A minibinder against a DnaD domain-containing protein

The starting design is a minibinder of 68 residues whose three helices lie against a largely helical surface of a DnaD domain-containing protein from Virgibacillus. Every structure and binding outcome here is a computed prediction, not a measurement.

Target sequence: MNYIKELNAFRQWLLINKLPTNAILLWHTLMMVNNLAGWKRNFNAPNVLVGQFSGLSIQRINEARKQLMEHELIICENGKRGKAPVYEMISFMDKRDHYQDQLPDQSQDQYQDQFRNILKHKQNEIKERKKEETGKEHLVMIYEENIGKLNPLLAFEFTQWVERVGEAIMLEAIKLTTKHNGRTFSYLEKILQEWTRANLETLEAVEAYERKKESHRTNTVPFRKQPAATGRSMFDELRLEVGR

Starting design: SLFDLFLAVARVFTIEQLRFSLENGREELRKIAEEGEDNYDPYQVAMLKMEVEATEIVLAEKEAEANQ

On the binder's first helix, L2, L5, F6 and V9 cover target L25, H28, M32 and F53. Binder F13, in the following loop, nestles against target Y3, I4 and L7. The second helix runs from target I4 to L15, and the third reaches target T21 and I24. Target R11 forms hydrogen bonds with binder S21 and N24 and a salt bridge with binder E51. Each new design is made from, and compared with, the best so far, called the reference.

The pair F13Y and N39W is predicted to be unfavorable for binding. The design has no reliable pose, so its contacts are unknown. Tyrosine may push a hydroxyl into the nonpolar patch of target Y3, I4 and L7. Binder N39, also in a loop, has no steady contact, but a bulky tryptophan there could share the blame.

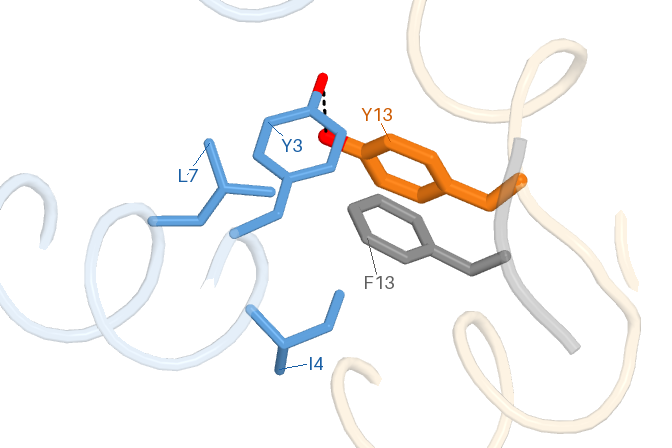
F13Y beside target Y3, I4 and L7, with the old side chain gray, the new one orange and target residues blue. Dashes in these pictures mark polar contacts in a single prediction; the text goes by what most predictions agree on, which may be fewer bonds.

The computed verdict on L5F with A8E is greatly improved binding. The binder shifts, and F5 keeps the leucine's contacts with target L25 and H28 while trading target F53 for M32 and S54. Binder A8 grazes target M32, whereas E8 finds no regular partner. The broader aromatic side chain plausibly covers this patch better, although neither mutation is tested alone. This design becomes the reference.

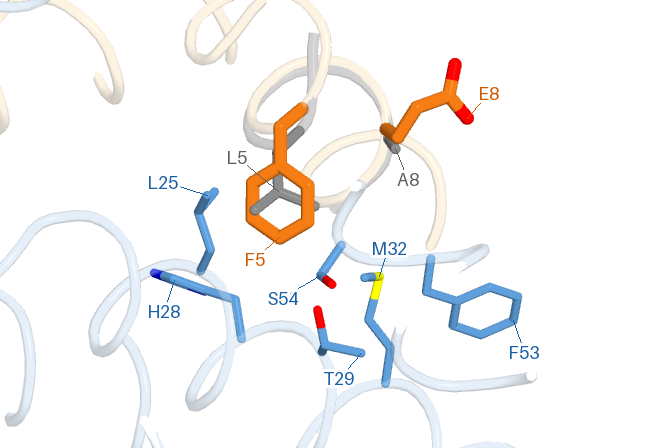
L5F and A8E with target L25, H28, M32, F53 and S54, the old binder laid onto the new pose.

F3W with E23D is evaluated for its effect on binding, and the prediction is unfavorable. Binder F3, on the first helix, rests against target F156, a contact the larger tryptophan fails to keep. Neither acid at binder position 23 engages the target. The pose shifts, bringing binder F20 to target K5 and binder Y43 to target F156, but separating binder F5 from target M32.

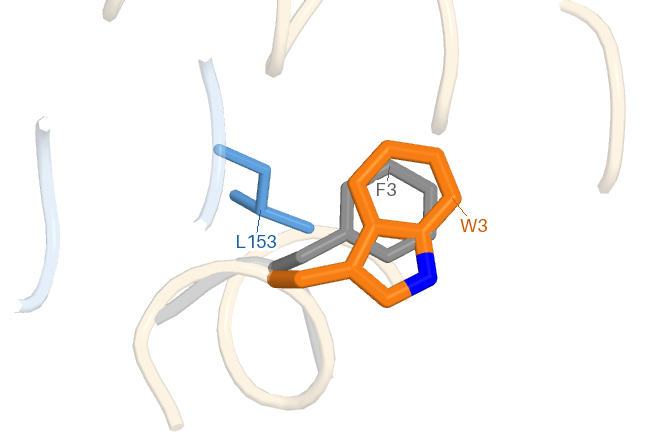
F3W near target L153, the old binder laid onto the new pose.

S21M with N24D is a predicted loser for binding, by a wide margin. In the reference's second helix, S21 touches target I4 and hydrogen-bonds to target R11, while N24 lies against target N8. The mutant cannot be placed with confidence. Methionine removes the hydroxyl and adds bulk, which may disrupt the bonding to the arginine, though the aspartate's new charge could also matter.

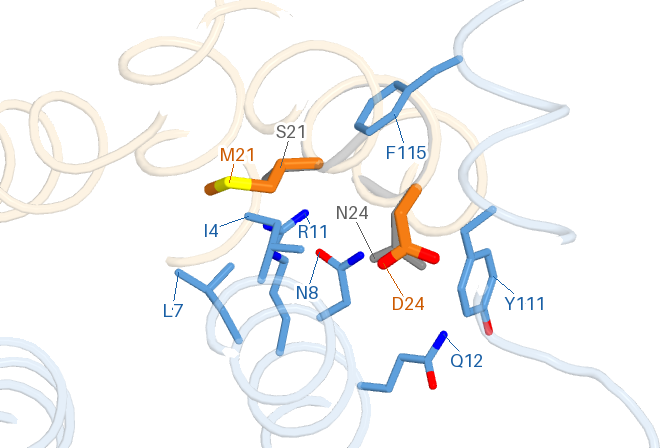
S21M and N24D on the earlier pose, near target I4, L7, N8, R11 and Q12.

In a word, the prediction for E53L is neutral. Binder E53, on the third helix, only brushes target F156 and Q160, and leucine makes no lasting contact. Binder M47 also loses touch with target I24. The glutamate appears to contribute little, and the reference stands.

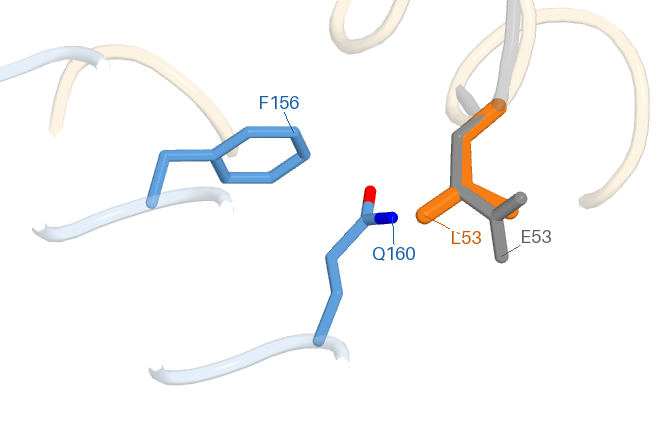
E53L near target F156 and Q160, the old binder laid onto the new pose.

F5R with E63H is predicted to be strongly unfavorable for binding. No dependable pose emerges. Binder E63, on the third helix, has no steady contact to lose, so suspicion falls on the arginine, which brings a charge where a ring lay against target L25, H28, M32 and S54.

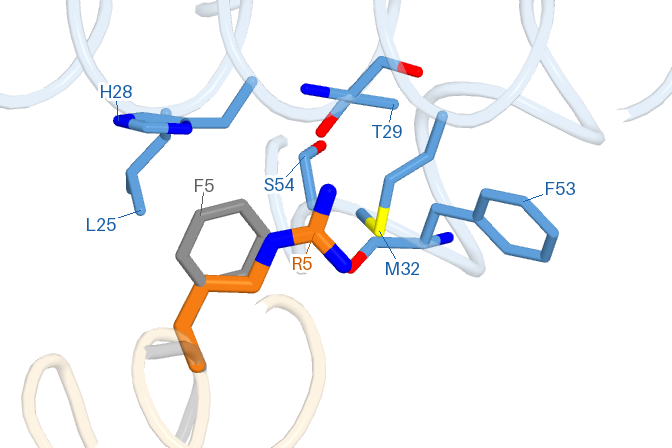
F5R on the earlier pose, among target L25, H28, M32, F53 and S54.

The modelled verdict on Q17V with Q44L is sharply reduced binding. Binder Q17, on the second helix, leans on target I4, and binder Q44, on the third, skims target L14, N17, K18 and L19. The mutant's placement is uncertain. Valine is shorter and less suited to a helix, and leucine's side chain cannot hydrogen-bond to the target loop, so either could be responsible.

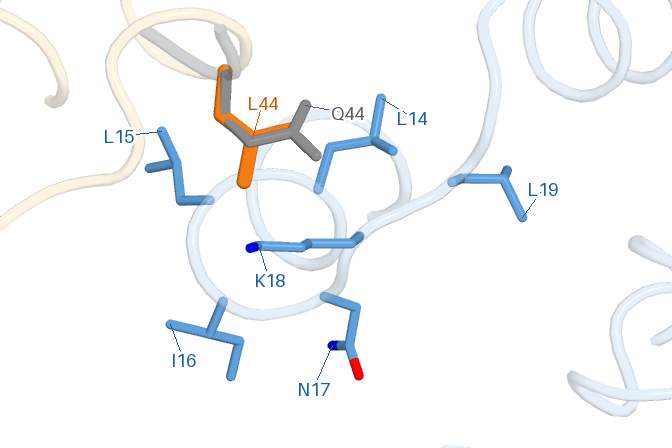
Q44L on the earlier pose, beside target L14 through L19.

E53Y is evaluated for binding, and the computed call is favorable. The tyrosine lightly touches target F156. Elsewhere, binder F5 loses target M32 and binder D4 approaches the like charge of target E133, so the contacts explain the gain poorly. Since leucine here is neutral, removing the charge seems insufficient, and the aromatic ring may be what helps. The reference now includes Y53.

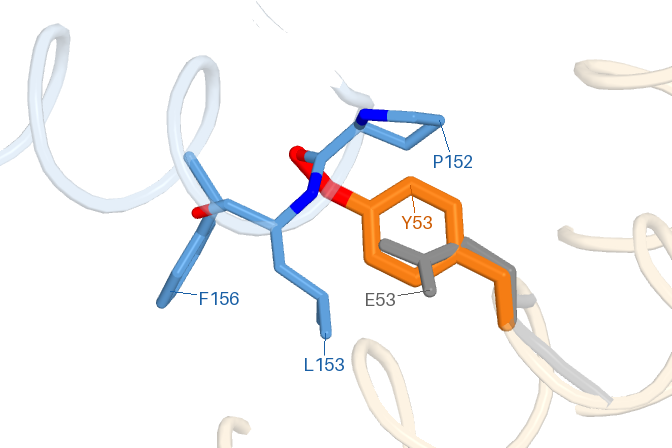
E53Y near target P152, L153 and F156, the old binder laid onto the new pose.

R11H with F13V counts as a heavy loser in predicted binding. The binder's own R11, on the first helix, sits near the like charge of target R129, so replacing it might seem harmless. Valine, however, is probably too small to span target Y3, I4 and L7 as binder F13 does. With two mutations and no trustworthy pose, that remains an inference.

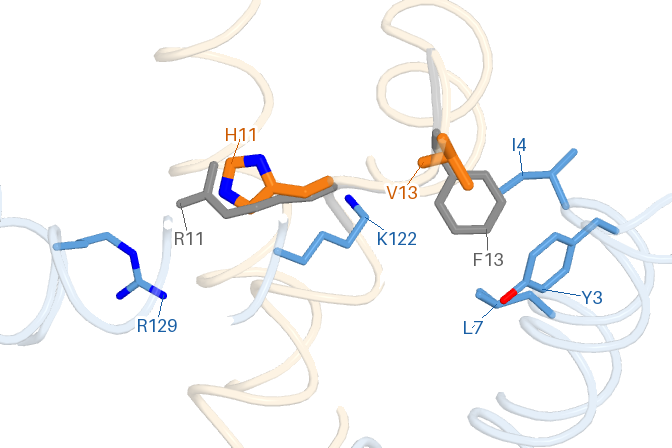
F13V and R11H on the earlier pose, with target Y3, I4, L7, K122 and R129.

Summed up briefly, predicted binding for F5G with Y40D is far worse. In the current reference, F5 contacts target L25, H28, F53 and S54, while loop residue Y40 just reaches target L15. The mutant finds no convincing position. Glycine removes the side chain and tends to loosen helices, making it the likelier cause, though aspartate is also a poor partner for leucine.

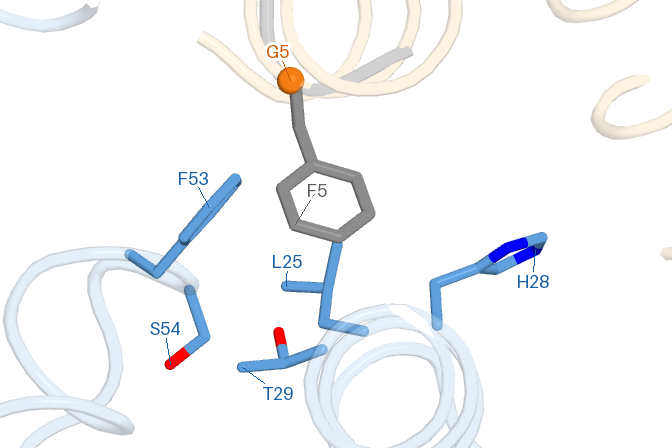
F5G on the earlier pose, among target L25, H28, T29, F53 and S54.

Y40W with D41E is expected to be strongly unfavorable for binding. Binder W40 meets target L15 more fully, while its loop neighbor E41 still touches target K18 but lacks the aspartate's salt bridge. New hydrogen bonds join binder Y43 to the backbone of target L19, and binder Q44 to that of target L14 and N17. The lost bridge may matter, but the contacts do not explain so large a decline.

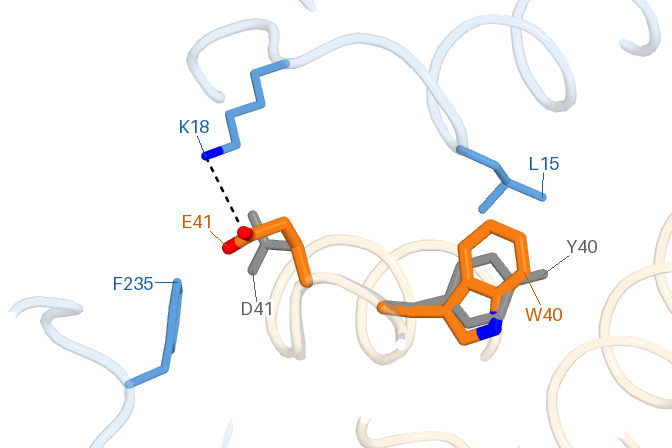
D41E and Y40W with target L15, K18 and F235, the old binder laid onto the new pose.

The predicted verdict on G25Y with I32M is much reduced binding. Both sit on the second helix, where G25 lies just within reach of target R11 and I32 rests on target L15. The new pose is unresolved. A tyrosine in place of glycine could crowd the arginine, and flexible methionine may fit the leucine less well.

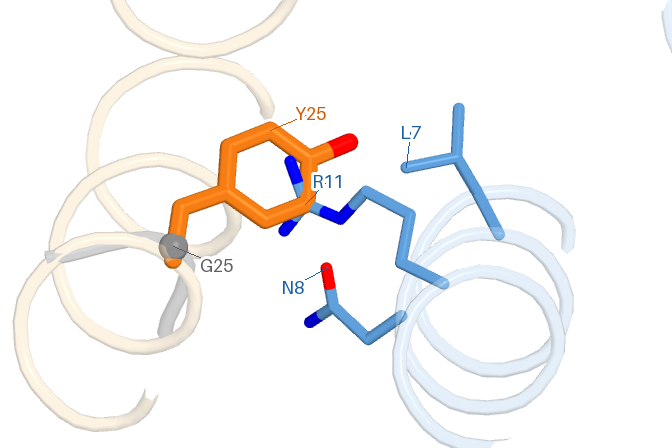
G25Y on the earlier pose, near target L7, N8 and R11.

When F20I with A64E is evaluated for binding, the modelled call is favorable. Binder I20, on the second helix, contacts target I4 as the phenylalanine did, though binder S21 no longer does. Position 64, on the binder's third helix, has no steady contact before or after. The contacts offer no clear reason for the gain. Both mutations pass into the reference.

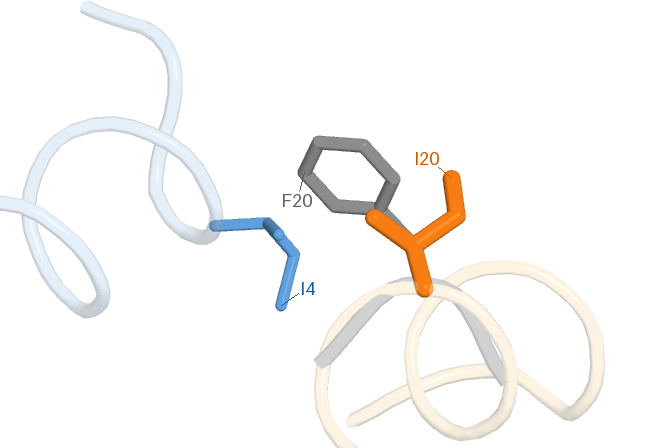
F20I beside target I4, the old binder laid onto the new pose.

I20F with Y43S is a predicted loser for binding. The restored phenylalanine still meets target I4, and binder S21 does so again, but serine loses the hydrogen bond from binder Y43 to target T21. Binder D4 gains contact with target R129, while binder Q44 leaves target L14. The result fits a preference for isoleucine at position 20, but the lost hydrogen bond could equally explain it.

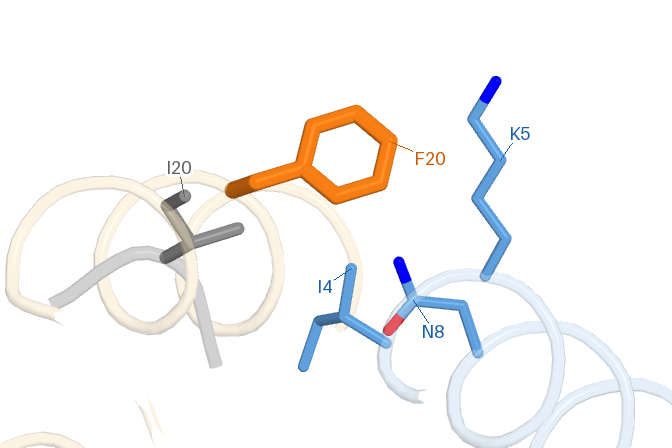
I20F beside target I4, K5 and N8.

In a word, the prediction for S21H with M50Q is worse. Histidine keeps a hydrogen bond to target R11 and adds contact with target I4 and L7, but the backbone hydrogen bond disappears. On the third helix, binder M50 lies against target F156, whereas Q50 merely grazes target L153. Binder L2 also leaves target T21 and L25, and binder E51 loses its packing against target R11. Either mutation could cause these losses.

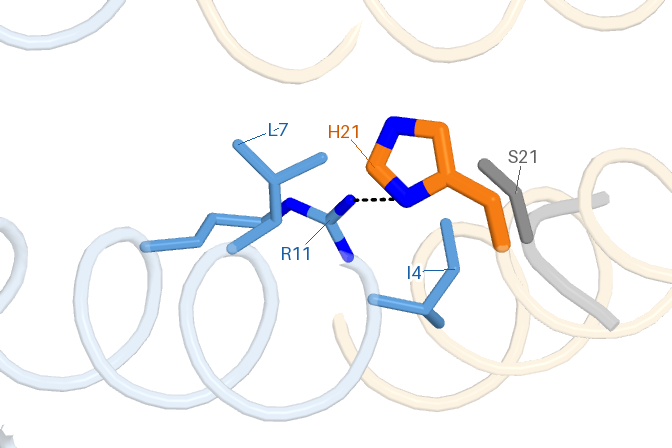
S21H beside target I4, L7 and R11.

The best design overall carries L5F, A8E, F20I, E53Y and A64E. Its interface is modelled with confidence, and it is predicted to bind far better than the start.

Final design: SLFDFFLEVARVFTIEQLRISLENGREELRKIAEEGEDNYDPYQVAMLKMEVYATEIVLAEKEEEANQ

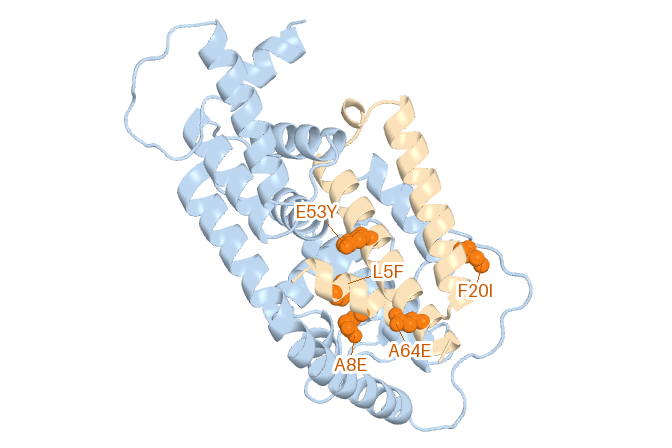
The final complex, with the target pale blue, the binder pale orange and side chains that differ from the start as orange spheres.

The predictions favor a binder with phenylalanine at position 5, against target L25, H28, F53 and S54, and at position 13, against target Y3, I4 and L7. They favor surrounding target F156 with binder F3, M50 and Y53, and meeting target I4 with binder Q17 and I20. Target R11 appears best served by a small hydrogen-bonding S21, room at G25 and a salt bridge from E51. Binder I32 and Y40 cover target L15, binder D41 pairs with target K18, and binder Y43 hydrogen-bonds to target T21.

Designs fare worse in prediction when they shrink or add polarity to F5 or F13, enlarge F3, S21 or G25, or give up the polar contacts of D41 or Y43. Only position 53 is mutated alone, so the other preferences are inferred from paired mutations and modelled contacts.